# Nanobody design against a Thermaceae nuclease domain

A helix-borne tyrosine stands out at this site on the Phage-Barnase-EndoU-ColicinE5/D-RelE like nuclease 3 domain-containing protein from Thermaceae. Beside it lie a hydrophobic patch and the target's N-terminal strand. All structures and binding outcomes here are computed, not measured.

Target sequence: MKLRSSLAIQDKIRQKHQVRLYEVAEAIRDPRRYTRRVEIEAEGTVYIIVGKTKSGRLLRVVYIAKKNGNWLKTALDAYPRDRKMYNRK

Starting nanobody: QVQLVESGGGLVQAGGSLRLSCAASGSTSSIQEMGWYRQAPGKQRELVAVIVPDLIMTYADSVEGRSTISSDNAKNTVYLQLSSLKPEDTAVYYCNARTPSRGNPYASIGYWGQGTQVTVSS

Predicted complex (target, then binder):
């Protein structure tokens, strides 16, 4: 899977959520990750990945699958419900 | 310590293509991301493309659709393929690598190469 980011999204997640792109990559590669398909929007399908970084930080990663590729929308610390679902796997 | 060596620059006609290479050596296992920046005379250094190998890529708007960043992790090398080159792409292109700071995992240390000149003639 290849994921694209914009400069705006990269800056947003760093400034607002203290999330670096390498952490997003680690969370996506977590073999215990939880993935769900959320909704089909006019421009594509939204997915949520909940996965752990190598440091043990649990992230919620949101991307949209469009005709021209997969685009990162946001990444932040997982919500309590995400953690519950991750731990129940 | 990380050392970066760029290659592949040169003189090319508008509409042409170049492939830039950046070989990393030293403590490469700690590299979190690598990228290409460029600086034209009288301008500030600007991002061209960044990769978290081999998963996440970010491109500047000015090169979107005309550039591809890729990596060969076995060789610790990152490539930037530029196509449909314009005179405005004339600049020194610098490779950058970022590693974690030892005292603060949310801070990073940036390493830079010496740069490779790309000149696009009209």
């Amino acid at each position: 899977m290849k994921l694209r980011s914009s400069l705006a999204i990269q800056d947003k997640i760093r400034q607002k959520h203290q999330v670096r792109l390498y952490e997003v990559a680690e969370a996506i590669r977590d073999p215990r990750r939880y993935t769900r398909r959320v909704e089909i929007e006019a421009e594509g399908t939204v997915y949520i990945i909940v996965g752990k970084t190598k440091s043990g930080r649990l992230l919620r990663v949101v991307y949209i699958a469009k005709k021209n590729g997969n685009w990162l929308k946001t990444a932040l610390d997982a919500y309590p419900r995400d953690r519950k679902m991750y731990n129940r796997k | 310590q990380v050392q970066l060596v760029e290659s592949g620059g040169g003189l090319v006609q508008a509409g042409g293509s170049l492939r830039l290479s950046c070989a990393a050596s030293g403590s490469t296992s700690s590299i979190q991301e690598m990228g290409w920046y460029r600086q034209a005379p009288g301008k500030q250094r600007e991002l061209v493309a960044v990769i978290v190998p081999d998963l996440i890529m970010t491109y500047a708007d000015s090169v979107e659709g005309r550039s591809t960043i890729s990596s060969d992790n076995a060789k610790n090398t990152v490539y930037l393929q530029l196509s449909s080159l314009k005179p405005e792409d004339t600049a020194v292109y610098y490779c950058n690598a970022r590693t974690p700071s030892r005292g603060n995992p949310y801070a990073s240390i940036g390493y830079w190469g010496q740069g490779t000149q790309v000149t696009v003639s009209s």

Numbering is sequential along each chain, not an antibody scheme. Initially, the binder's CDR1 meets that tyrosine, Tyr22, while CDR2 pairs with the strand and covers the patch.

## 1. L55I

Binder Leu55, in CDR2, rests against target Ala25, Ile28 and Arg29 and pairs backbones with Leu3. L55I is predicted to reduce affinity. Isoleucine keeps those contacts, but binder Pro53 and Asp54 lose their backbone hydrogen bonds to target Arg29 and Lys2. Branching close to the backbone may disturb the loop.

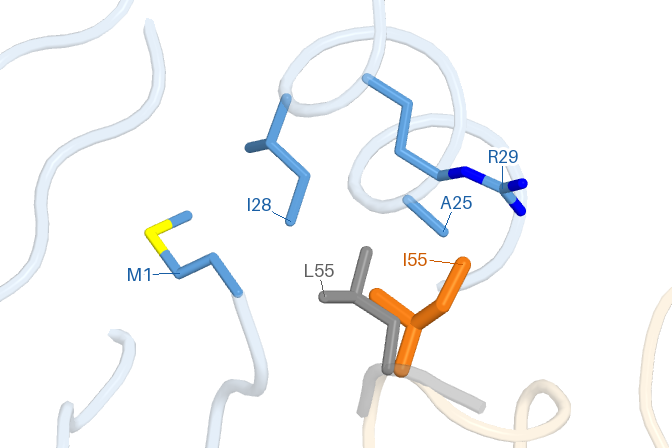
L55I beside target Met1, Ala25, Ile28 and Arg29, with the old side chain gray, the new one orange and target residues blue. These views use one predicted model apiece and draw its polar contacts as dashes; some don't hold up in repeat predictions, and the text doesn't count them.

## 2. D54V and L55F

Binder Asp54, whose backbone bonds to target Lys2, becomes valine, and the helix-facing Leu55 becomes phenylalanine. This variant is one to drop, with far worse predicted binding. No reliable complex emerges. The ring may be too bulky, though either mutation could be responsible.

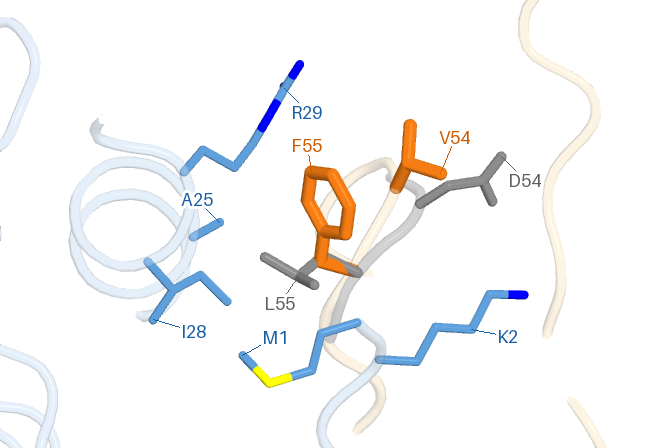
D54V and L55F with target Met1, Lys2, Ala25, Ile28 and Arg29.

## 3. L55K

Lysine replaces binder Leu55 against target Ala25, Ile28 and Arg29. If it is introduced, binding is expected to weaken sharply. The binder's placement becomes uncertain, plausibly because a positive charge suits neither the nonpolar patch nor the nearby arginine.

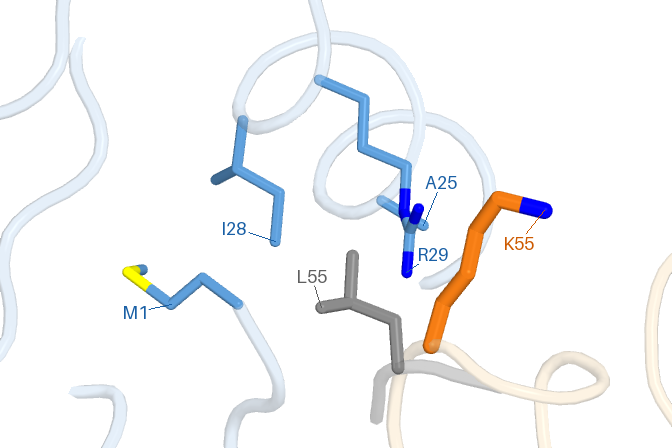
L55K with target Met1, Ala25, Ile28 and Arg29.

## 4. Y59F

Binder Tyr59, in CDR2, lies against target Arg4, and this mutation removes its hydroxyl. The prediction: a worse binder. Phenylalanine only grazes target Arg4 and Ser5, so looser packing may explain the loss.

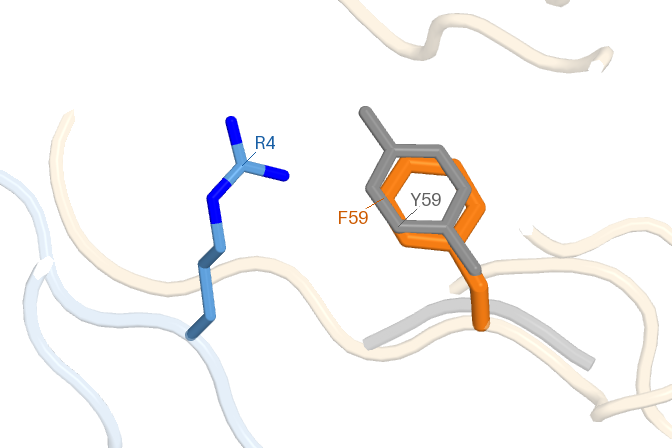
Y59F with target Arg4.

## 5. M57I

Binder Met57 touches target Lys2 while its backbone pairs with Leu3 and Ser5. In the modelled complex, M57I is an affinity-reducing change. The pairing survives, but the packing against target Lys2 disappears, as does binder Asp54's bond to it. That lost hold probably accounts for the decline.

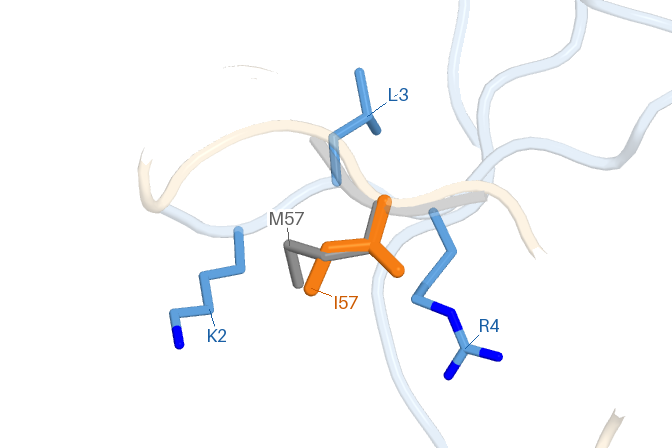
M57I with target Lys2, Leu3 and Arg4.

## 6. I56M and Y106F

Binder Ile56 nestles among target Leu3, Leu21, Val24 and Ala25, while CDR3's Tyr106 brushes target Arg20. The pair is discarded, as computed binding is much worse. No dependable arrangement is found. Flexible methionine may fit the hydrophobic cluster poorly, but neither mutation is tested alone.

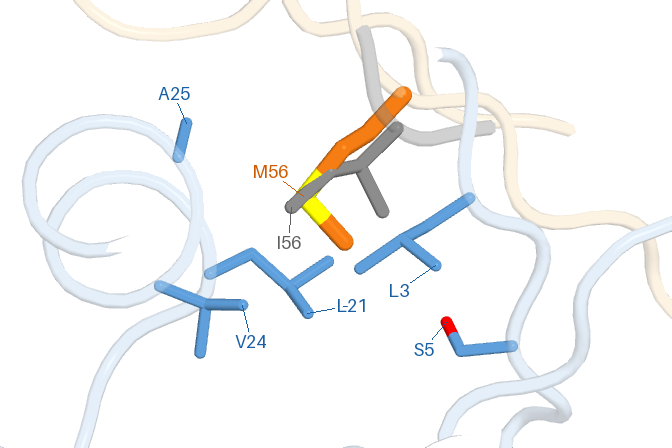
I56M with target Leu3, Ser5, Leu21, Val24 and Ala25.

## 7. D54Q and R98P

Binder Asp54 bonds through its backbone to target Lys2, and CDR3's Arg98 sits near the like-charged target Arg20. With both mutations introduced, binding is predicted to weaken greatly. The resulting contacts are too uncertain to read. Proline could distort CDR3, or CDR2 could need its aspartate.

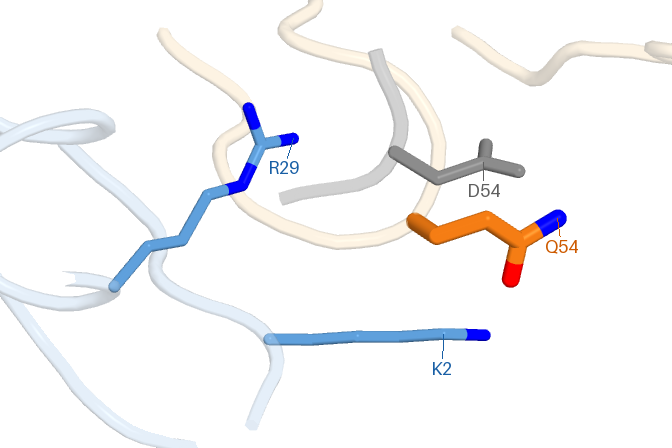
D54Q with target Lys2 and Arg29.

## 8. L55Q

Glutamine puts a neutral, polar group where binder Leu55 meets target Ala25, Ile28 and Arg29. The computed result: a far worse binder. It has no convincing placement, as with lysine, which suggests that losing hydrophobic character is costly even without adding charge.

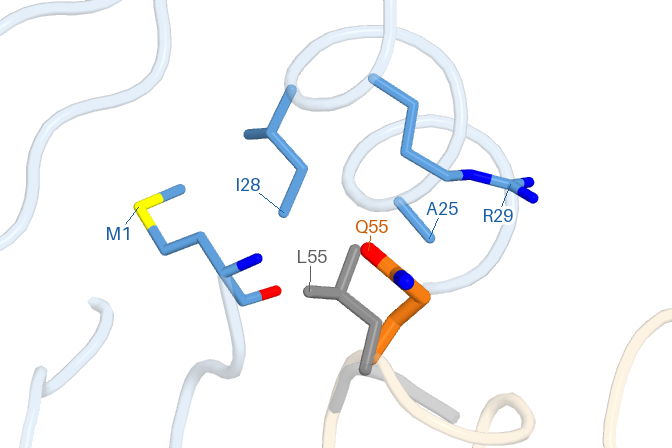
L55Q with target Met1, Ala25, Ile28 and Arg29.

## 9. D54E and L55D

Binder Asp54, next to target Lys2, is lengthened, and Leu55, against the target helix, becomes acidic. Together these are predicted to be strongly affinity-reducing. No trustworthy complex results. Burying a carboxylate may cost more than target Arg29 can repay, although D54E could contribute.

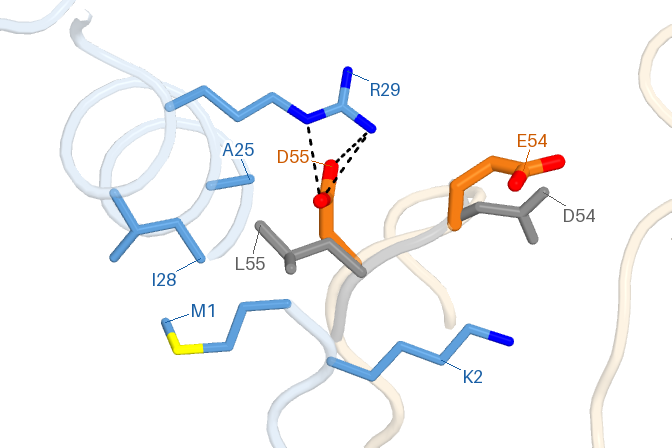
D54E and L55D with target Met1, Lys2, Ala25, Ile28 and Arg29.

## 10. Y59N and R98K

Binder Tyr59 leans on target Arg4, and binder Arg98 lies near target Arg20. This variant is dropped, being expected to bind far worse. Asn59 merely skims target Arg4, Ser5 and Leu7, Lys98 finds no consistent partner, and binder Thr58 loses its hydrogen bond to target Gln10. This end of CDR2 seems to loosen, through either mutation or both.

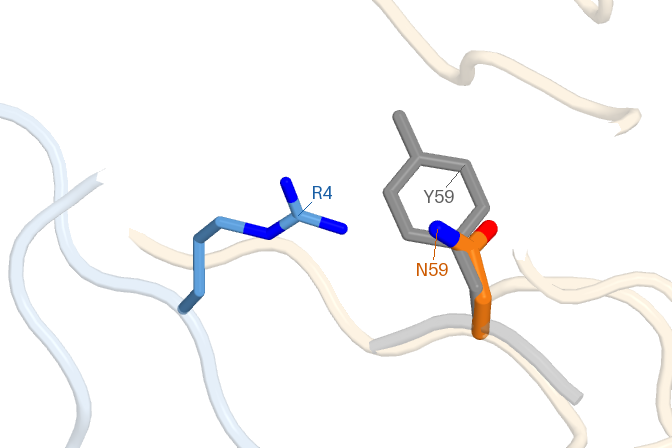
Y59N with target Arg4.

## 11. P53I and Y59F

Binder Pro53 bonds through its backbone to target Arg29, and binder Tyr59 contacts target Arg4. If both are mutated, predicted binding stays about the same, so neither change is kept. Ile53 retains the bond and adds packing against target Tyr22 and Ala25. Phe59 makes only glancing contacts, and binder Thr58 slips off target Ser5 and Ser6. Since Y59F alone is unfavorable, the added packing may offset it.

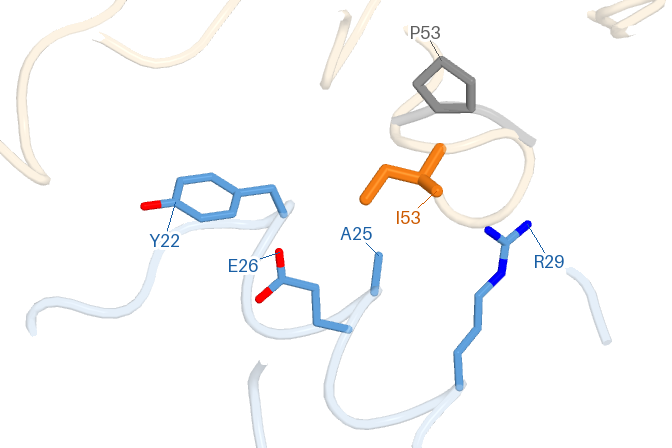
P53I with target Tyr22, Ala25, Glu26 and Arg29.

## 12. T58I

Binder Thr58 lies along target Ser5, Ser6 and Leu7 and hydrogen-bonds to Gln10. T58I: a worse binder by prediction. Isoleucine touches all of these and target Leu21, but its side chain cannot hydrogen-bond. Broader packing apparently does not replace the polar interaction.

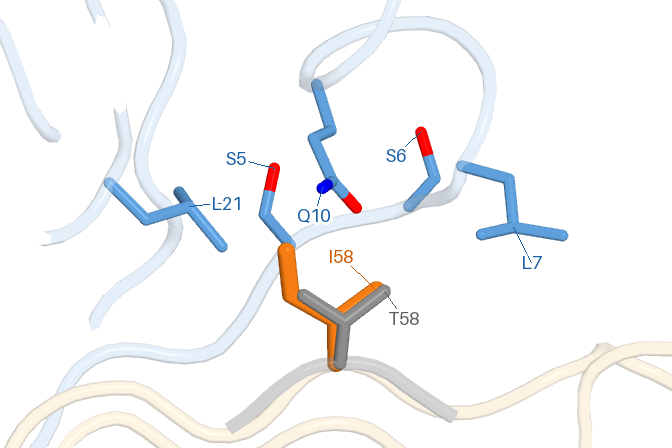
T58I with target Ser5, Ser6, Leu7, Gln10 and Leu21.

## 13. Q32R

Binder Gln32, in CDR1, rests on target Tyr22 and hydrogen-bonds to it. Q32R is modelled as affinity-enhancing and replaces the starting sequence as the best design so far. Arginine makes the same kinds of contact, so the contacts do not explain the gain.

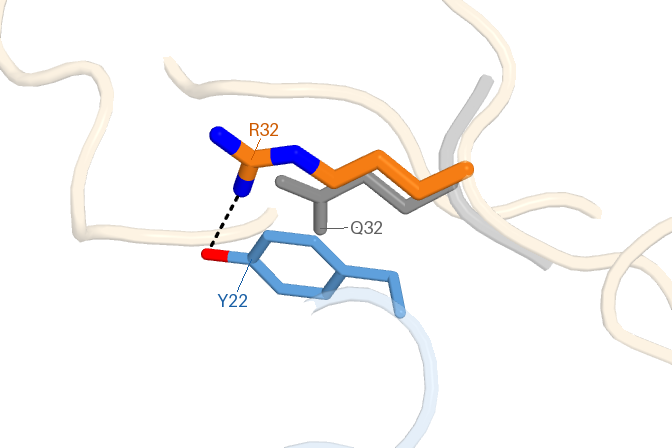
Q32R with target Tyr22.

## 14. P53A and Y59L

With Q32R in place, binder Pro53 still bonds to target Arg29, while binder Tyr59 only brushes target Ser5 and Leu7. This variant is a keeper, predicted to bind better, and both mutations join the best design so far. Ala53 preserves the backbone bond, Leu59 grazes target Ser5, and binder Val52 loses a contact with target Ala25. Nothing here clearly explains the improvement, and neither mutation can be credited alone.

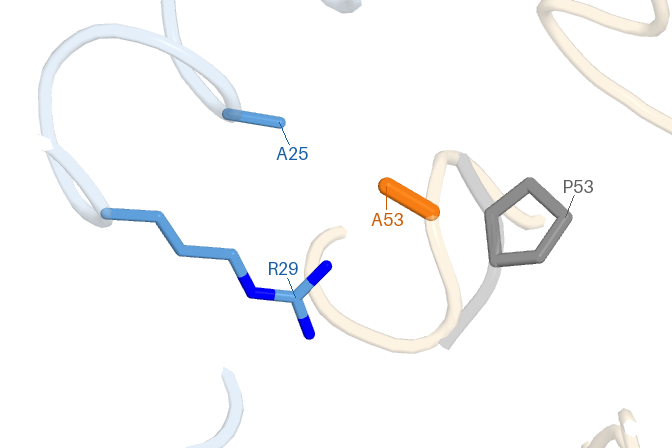
P53A with target Ala25 and Arg29.

## 15. V52P

Binder Val52 sits against target Leu21 and Tyr22. If proline is introduced, binding is expected to weaken severely, so valine stays. The binder can no longer be placed reliably. Proline removes a backbone NH and restricts the chain, which may deform CDR2.

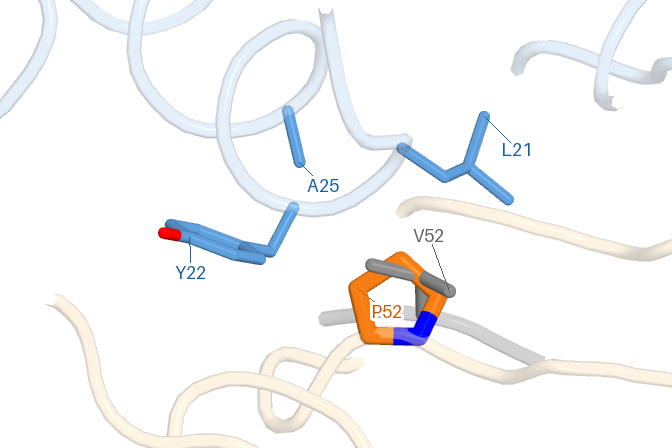
V52P with target Leu21, Tyr22 and Ala25.

## 16. M57I and Y106R

Binder Met57 contacts target Lys2 and pairs with Leu3 and Ser5, while binder Tyr106 scarcely reaches target Arg20. The prediction: a better binder, and both mutations are kept. Ile57 maintains the pairing and, along with binder Leu59, now packs against target Arg4. Arg106 forms a salt bridge with target Glu23, hydrogen-bonds to the backbone of target Gln18, and bonds through its own backbone to target Arg20.

These gains may outweigh repulsion from target Arg20 and Arg57. The earlier loss with M57I alone points toward Y106R, but the background has changed, so its effect is not isolated.

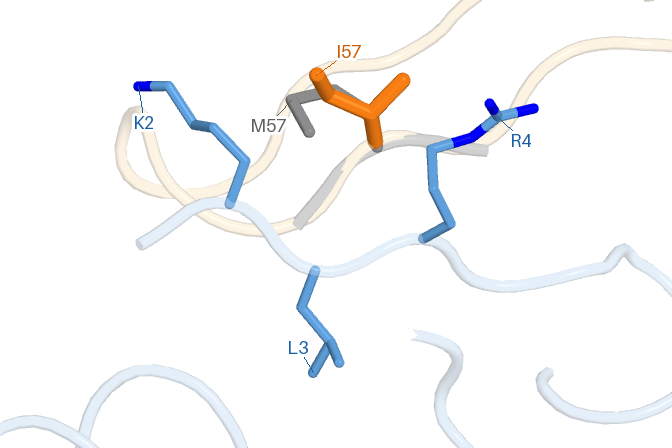
M57I with target Lys2, Leu3 and Arg4.

## The resulting design

The overall best is variant 16, carrying Q32R, P53A, M57I, Y59L and Y106R. Its interface is modelled with confidence, and its predicted binding is far better than the starting nanobody's.

Final sequence: QVQLVESGGGLVQAGGSLRLSCAASGSTSSIREMGWYRQAPGKQRELVAVIVADLIITLADSVEGRSTISSDNAKNTVYLQLSSLKPEDTAVYYCNARTPSRGNPRASIGYWGQGTQVTVSS

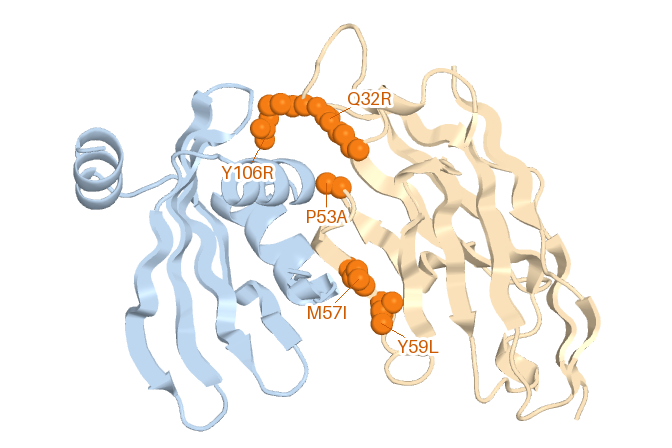
The final complex, with the target pale blue, the binder pale orange and side chains that differ from the start as orange spheres.

## What this target wants

The predictions favor a CDR2 whose backbone at positions 55 and 57 pairs with target Leu3 and Ser5, while binder Val52, Leu55 and Ile56 cover the helix's hydrophobic face. Polar contacts flank this core: binder Asp54 forms a salt bridge with target Lys2 in the final model, and binder Thr58 hydrogen-bonds to target Gln10. Framework Glu64 pairs with target Arg4.

At the edges, the predictions favor arginine at binder position 32, against target Tyr22. They also favor binder Ala53 with Leu59, and Ile57 with an Arg106 that reaches target Glu23, though these are supported only as pairs.

They argue against polar, charged or beta-branched residues at binder position 55, proline at 52, and trading Thr58's hydroxyl for hydrophobic bulk. Changes at 54, 56 and 98, and phenylalanine at 55, deserve caution, but their poor outcomes all come from double mutations.